Q: The target is a ribosome hibernation promoting factor from Pseudomonadota: MNLSISGRRLDVTPAIREYVTNKLARVLRHFDHVIDTQVMLSVEPLRHKAEITMHLSGKDIHCEAVDENLYAAIDLLIDKLDRQVIKHKDKLQNHANESVKRHSAAESAPQP

The starting nanobody, numbered sequentially along its chain, is: EVQLVESGGGLVQAGGSLRLSCVASGIDVNDDIMAWYRQPPGNERDWVATIFKTLIVYADSVKGRFTVSRDNAKNTLYLQMNSLEPEDTATYYCWDYDREIWGQGTLVTVSS

Structure prediction before any mutation:
């Protein structure tokens, strides 16, 4: 997966790059079929914006968040992205489960 | 118990190469968000790179010279360091973000 982190009126420091990378890595734990990801960070007085476009197989997810603090904007962005990735994964899982129920004799015994 | 053990440090001339290893036990290096950090003498720890699945991101200061990889069979994380400069002199640590565990570090000294 290719990751691009860019800044508008912002120098993307090693600390910012590290923060975004590690937060994004936690989202990728839920879904590993990501082709590329583009992050844009923008700084304006009292309005810091974080945007992400994540290109999945067959779908793009776009999220954005705004806050007075850049790191808080990144946190809000990651929370939104995480929810959309989980929702997308659940949609794919439900479709797969429907197919398996029709054609599979294999028993799935859930643990308590 | 989770342990990370770095090795492969030593003295190398500027322009040289060195490969560091981080042998993990108690975890699977593929399942956790792993990183390399370095601490120059008398300074704070600096982020070097993060790896999780297919996501690998480098600090700008090492991009193009350093490469992170792993060997799943040996449960080992590697840092290949090429075109070494005196500024790369530091104790290098591996870090597990999920377990919040540091290794003990391995010293790299780059001489002119």
């Amino acid at each position: 997966m290719n990751l691009s982190i860019s800044g508008r009126r912002l120098d993307v420091t090693p600390a910012i790059r590290e923060y975004v990378t590690n937060k994004l890595a936690r989202v990728l734990r839920h879904f590993d079929h990501v082709i590329d990801t583009q992050v844009m960070l923008s700084v304006e007085p009292l309005r810091h914006k974080a945007e992400i476009t994540m290109h999945l197989s067959g779908k793009d997810i776009h999220c954005e968040a705004v806050d007075e603090n850049l790191y808080a904007a990144i946190d809000l962005l990651i929370d939104k992205l995480d929810r959309q990735v989980i929702k997308h994964k659940d949609k794919l899982q439900n479709h797969a489960n429907e197919s398996v129920k029709r054609h599979s004799a294999a028993e799935s015994a859930p643990q308590p | 118990e989770v342990q990370l053990v770095e090795s492969g440090g030593g003295l190398v001339q500027a322009g040289g190469s060195l490969r560091l290893s981080c042998v993990a036990s108690g975890i699977d290096v593929n399942d956790d968000i792993m990183a390399w950090y370095r601490q120059p003498p008398g300074n704070e720890r600096d982020w070097v790179a993060t790896i999780f699945k297919t996501l690998i991101v480098y600090a700008d200061s090492v991009k193009g010279r350093f490469t992170v990889s792993r060997d799943n069979a040996k449960n080992t994380l590697y840092l290949q360091m090429n075109s070494l400069e005196p500024e790369d002199t530091a104790t290098y640590y591996c870090w597990d973000y999920d377990r919040e565990i540091w290794g003990q570090g391995t010293l790299v000294t780059v001489s002119s």

A: All structures and binding outcomes here are computed predictions rather than measurements.

Q: What does T54S+D98S do? The binder's Thr54, in CDR2, grazes target Met1, and its Asp98, in CDR3, forms a salt bridge with target Arg29.

A: It brings a large predicted loss, with no reliable binding pose. Serine cannot supply the charge that pairs with Arg29, a likely cause, although the two substitutions are not separated here.

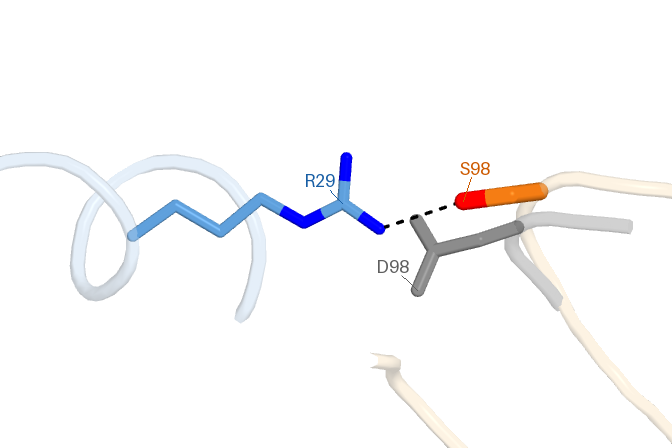
D98S is shown beside target Arg29, with the old side chain gray, the new one orange and target residues blue. Throughout, dashed lines are the polar contacts of just the one model drawn; the discussion ignores those that don't recur across predictions.

Q: What about Y58L+R99K? Tyr58 in CDR2 only brushes target Arg17, and Arg99 in CDR3 has no lasting target contact.

A: The predicted effect is positive, and this variant becomes the working design. Leu58 hydrogen-bonds to Arg17 through its backbone, while Lys99 stays unengaged. The smaller side chain may let the backbone settle closer, but neither substitution is tested alone.

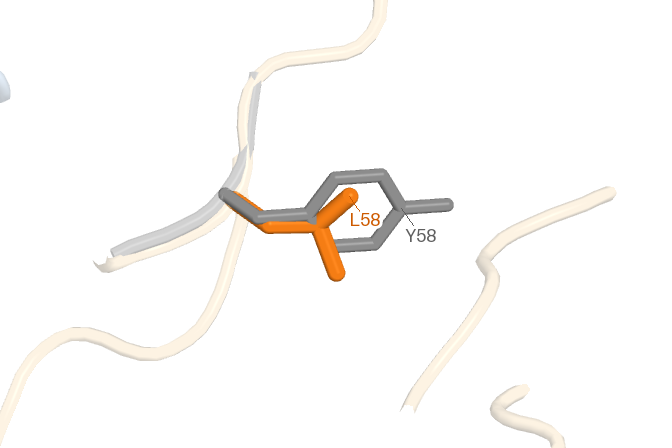
Y58L is shown with no target residue close enough to be drawn.

Q: In I33K+K53F, Ile33 of CDR1 rests against Ala25 and Arg26 on the target helix, and Lys53 of CDR2 pairs with target Asp32. How does it fare?

A: It is far inferior by the score, and the model cannot place it confidently. Lys33 would bring positive charge near the target's arginines, while Phe53 gives up a salt bridge. Either could be responsible.

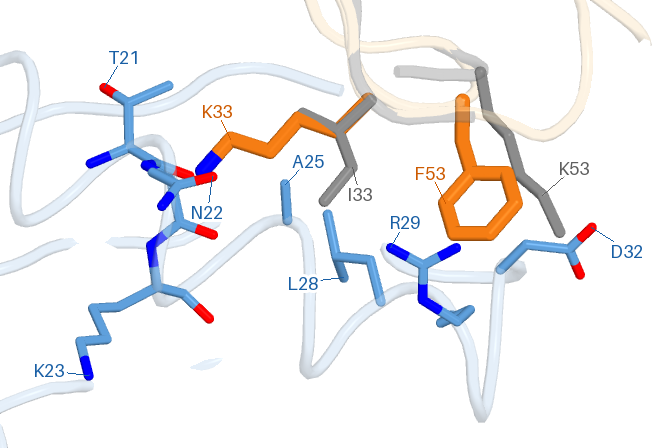
I33K+K53F is laid onto the earlier pose, near target Ala25, Arg29 and Asp32.

Q: Tyr97 in CDR3 hydrogen-bonds to target Glu18 and lies against Asp-free helix surface at Asn22. What happens with Y97F alone?

A: The predicted loss is large. Phe97 still contacts Asn22, but without the hydroxyl it makes no bond to Glu18. A wholly nonpolar ring probably suits this polar patch poorly.

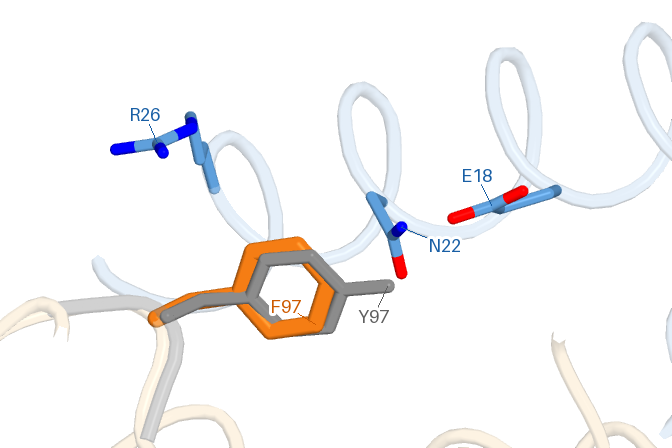
Y97F is shown with target Glu18, Asn22 and Arg26.

Q: And I33T+Y97Q, which replaces the binder's contacts with Ala25 and Arg26 at one position, and with Glu18 and Asn22 at the other?

A: The predicted effect is strongly negative, and no dependable pose emerges. Threonine offers less nonpolar surface than isoleucine, and glutamine lacks a flat ring, so packing may suffer at either site.

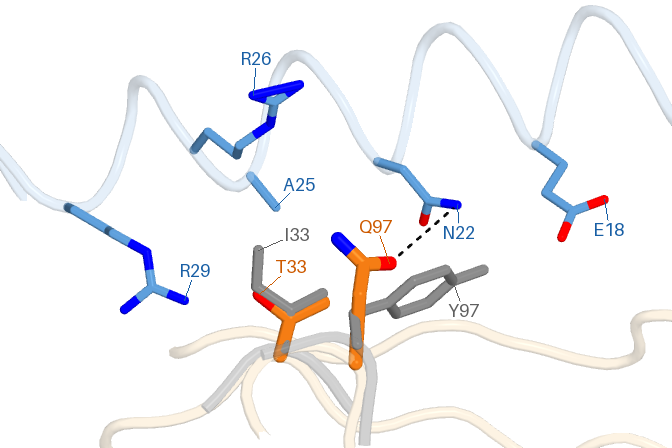
I33T+Y97Q is shown with target Glu18, Asn22, Ala25, Arg26 and Arg29.

Q: Phe52 in CDR2 sits against target Ala25, Leu28 and Arg29. What does F52D give?

A: A large predicted loss, with the binder's placement left uncertain. Aspartate might seem a partner for Arg29, but Ala25 and Leu28 form a nonpolar surface that a short, charged side chain probably covers badly.

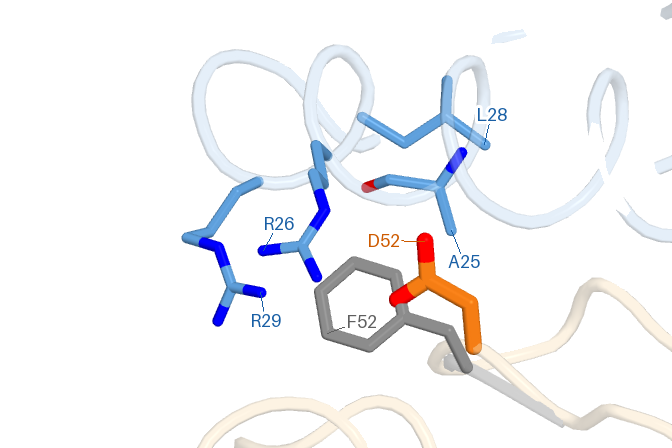
F52D is laid onto the earlier pose, beside target Ala25, Leu28 and Arg29.

Q: How does Y97H compare, again replacing the tyrosine that touches Glu18 and Asn22?

A: It is superior by the score and is carried forward. His97 keeps the Asn22 contact without the Glu18 hydrogen bond, and binder Ile33 loses touch with Arg26. That bond is therefore dispensable in the model. A compact polar ring may fit here better than phenylalanine, but the contacts alone do not explain the gain.

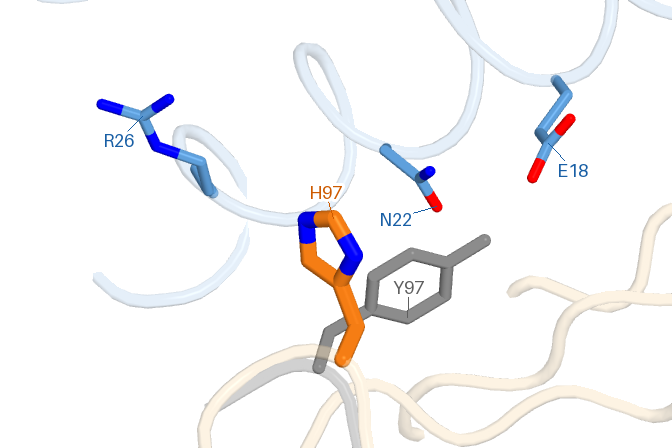
Y97H is shown with target Glu18, Asn22 and Arg26.

Q: What follows from V57Y+H97N? Val57 in CDR2 touches target Thr21, and His97 touches Asn22.

A: The variant is far inferior by the score and has no convincing pose. Tyrosine may be too bulky for the space beside Thr21, and asparagine keeps polarity but gives up the ring. Their effects cannot be told apart.

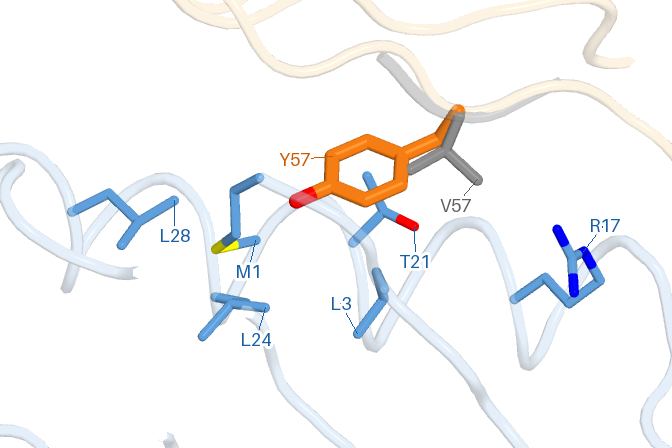
V57Y is laid onto the earlier pose, near target Leu3, Arg17, Thr21 and Leu24.

Q: Leu55 in CDR2 nestles among target Leu3, Ala25 and Leu28, while Asp98 pairs with Arg29. What does L55S+D98N do?

A: The predicted loss is large, and the docking becomes unreliable. Serine would leave a hydrophobic patch poorly covered, and asparagine keeps aspartate's shape without its charge. Both plausibly contribute.

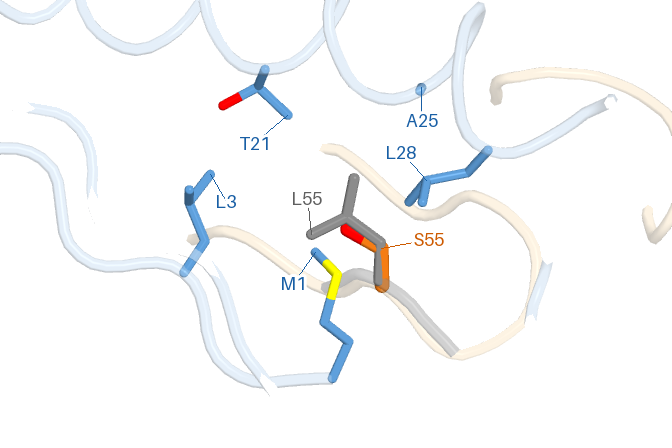
L55S is laid onto the earlier pose, near target Leu3, Ala25 and Leu28.

Q: And L58Q+D98Y, where Leu58 has the backbone bond to Arg17 and Asp98 the salt bridge to Arg29?

A: Here the predicted effect is strongly negative, with no trustworthy pose. Glutamine could in principle keep a backbone bond, whereas tyrosine cannot form the salt bridge. Suspicion falls on position 98, though it is not isolated.

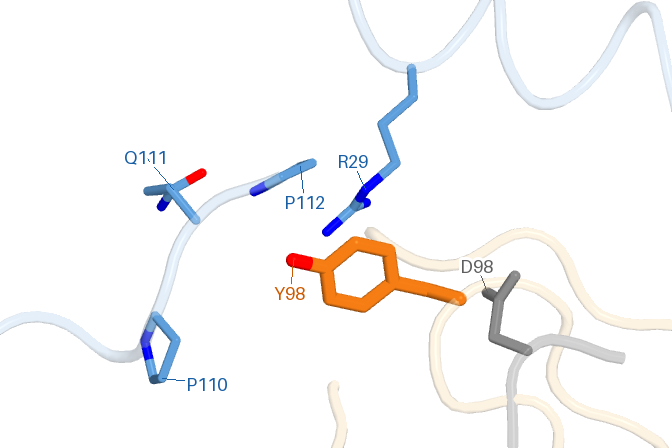
D98Y is shown with target Arg29, Pro110, Gln111 and Pro112.

Q: F52H puts a different ring where Phe52 meets Ala25, Leu28 and Arg29. What is the result?

A: A large predicted loss, and the model settles on no firm arrangement. A ring alone is evidently not enough. Histidine is smaller and more polar than phenylalanine, which probably makes it a poor match for Ala25 and Leu28.

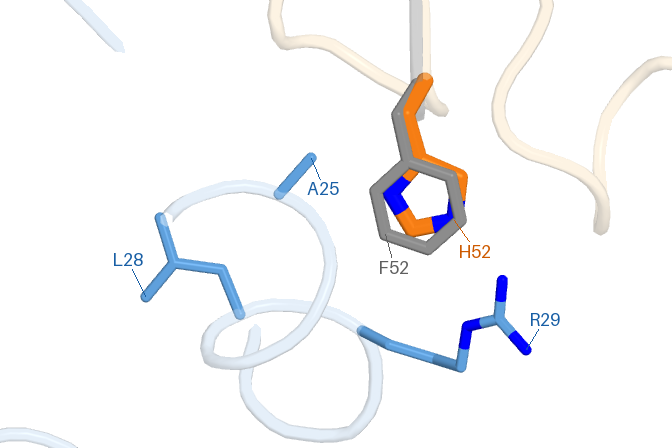
F52H is shown with target Ala25, Leu28 and Arg29.

Q: What about T54S+E100K? Thr54 lightly touches target Met1, and Glu100 in CDR3 has no persistent contact.

A: This gives a predicted gain and becomes the working design. Ser54 still only skims Met1, and Lys100 finds no steady partner, so the contacts do not account for it. Since serine is tolerated here, D98S looks the likelier cause of the loss with T54S+D98S.

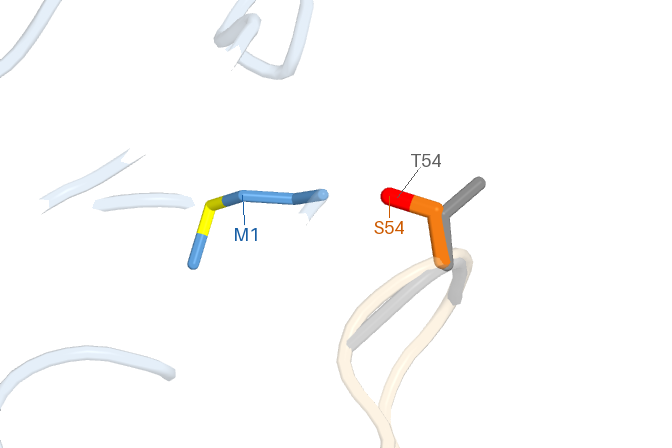
T54S is shown beside target Met1.

Q: Asp31 in CDR1 makes a backbone hydrogen bond to target Arg29, and Phe52 covers Ala25, Leu28 and Arg29. How does D31I+F52Y fare?

A: It is inferior by the score. Tyr52 keeps all of those neighbours, but Ile31 hardly reaches Arg29 and the hydrogen bond is gone. The cost could come from that, from the missing negative charge, or from a hydroxyl near nonpolar surface.

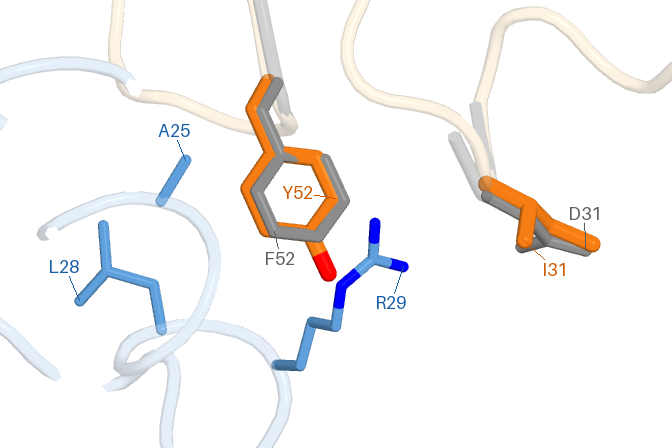
D31I+F52Y is shown with target Ala25, Leu28 and Arg29.

Q: What happens with S54F+D98G, given Ser54's faint contact with Met1 and Asp98's pairing with Arg29?

A: The predicted loss is large, and no pose is well supported. Glycine removes the charged side chain and may loosen CDR3, while phenylalanine could crowd the target's amino terminus. This fits a need for Asp98 without proving it.

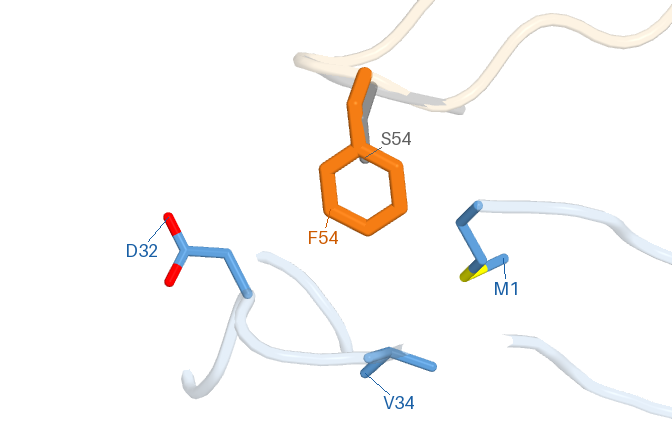
S54F is laid onto the earlier pose, near target Met1, Asp32 and Val34.

Q: F52I+V57L keeps both positions hydrophobic. Phe52 contacts Ala25, Leu28 and Arg29, and Val57 contacts Arg17 and Thr21. What is predicted?

A: The predicted effect is strongly negative, and the binder shifts. Ile52 touches Thr21, Ala25 and Leu28 but leaves Arg29. Leu57 keeps Arg17 and reaches target Leu3, Ser4 and Ile5. Binder Ser54 packs against Met1, Leu55 meets Val34, and Ile56 forms a backbone-to-backbone hydrogen bond with Met1.

Meanwhile, the framework's Tyr37 and Trp47 stop packing against Glu18, and binder Thr50 leaves Thr21. The altered shapes seem to draw the binder toward the target's first strand at the expense of its hold on the helix.

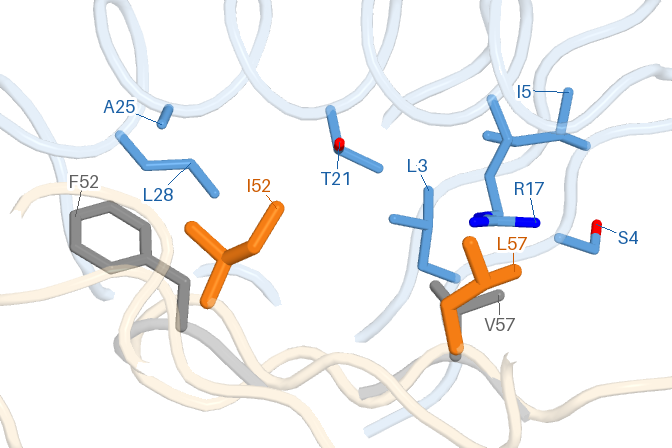
F52I+V57L is shown with the old binder laid onto the new pose, near target Leu3, Ile5, Arg17, Thr21 and Leu28.

Q: And F52Y+H97Y, changing the ring against Ala25, Leu28 and Arg29 along with the one against Asn22?

A: It is far inferior by the score. Tyr52 retains its contacts, Tyr97 touches Asn22 and restores the Glu18 hydrogen bond, and binder Ile33 regains Arg26. However, binder Asp31 loses its backbone bond to Arg29. Both Tyr52 variants lack that bond, so the hydroxyl may disturb this corner, and reversing the favorable Y97H probably adds to the loss.

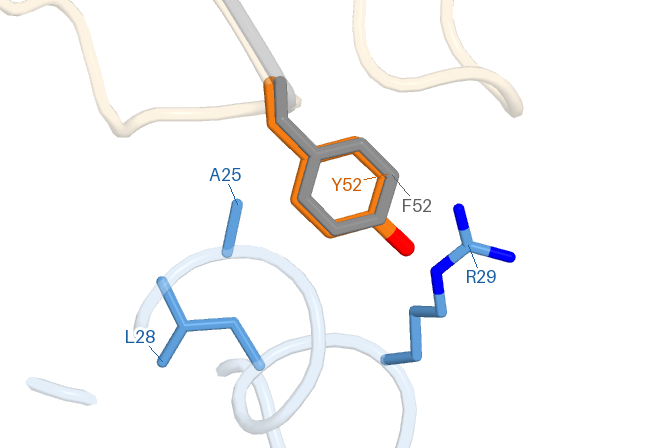
F52Y is shown with target Ala25, Leu28 and Arg29.

Q: Which design is best overall?

A: The working design with T54S+Y58L+Y97H+R99K+E100K. It shows a large predicted gain over the start, and its modelled interface is moderately confident.

Its sequence is: EVQLVESGGGLVQAGGSLRLSCVASGIDVNDDIMAWYRQPPGNERDWVATIFKSLIVLADSVKGRFTVSRDNAKNTLYLQMNSLEPEDTATYYCWDHDKKIWGQGTLVTVSS

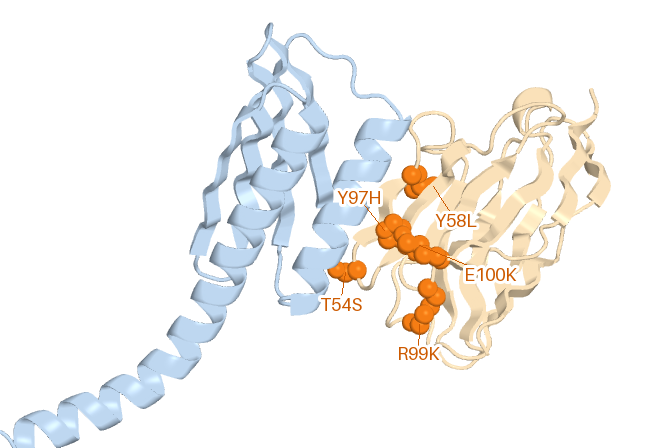
The final complex has the target pale blue, the binder pale orange and the side chains that differ from the start as orange spheres.

Q: What does this target want from a binder?

A: The predictions favor nonpolar packing along its helix, with polar partners at either end. In the middle, binder Phe52, Leu55 and Ile33 cover target Ala25, with the first two also meeting Leu28 and Leu55 reaching Met1 and Leu3. Thr50 and the compact Val57 sit against Thr21.

At one end, target Arg29 takes a salt bridge from Asp98 and a backbone bond from Asp31. At the other, Arg17 pairs with Asp60 and the backbone of Leu58, Tyr37 hydrogen-bonds to Glu18, and Trp47 lies over Pro14, Arg17 and Glu18. Beside Asn22, the favored residue at binder position 97 is histidine, a small polar ring.

Single substitutions argue against aspartate or histidine at 52 and phenylalanine at 97. Paired ones suggest, less firmly, avoiding the loss of Asp98's charge, polar residues at 33 or 55, extra bulk at 57, and tyrosine or isoleucine at 52.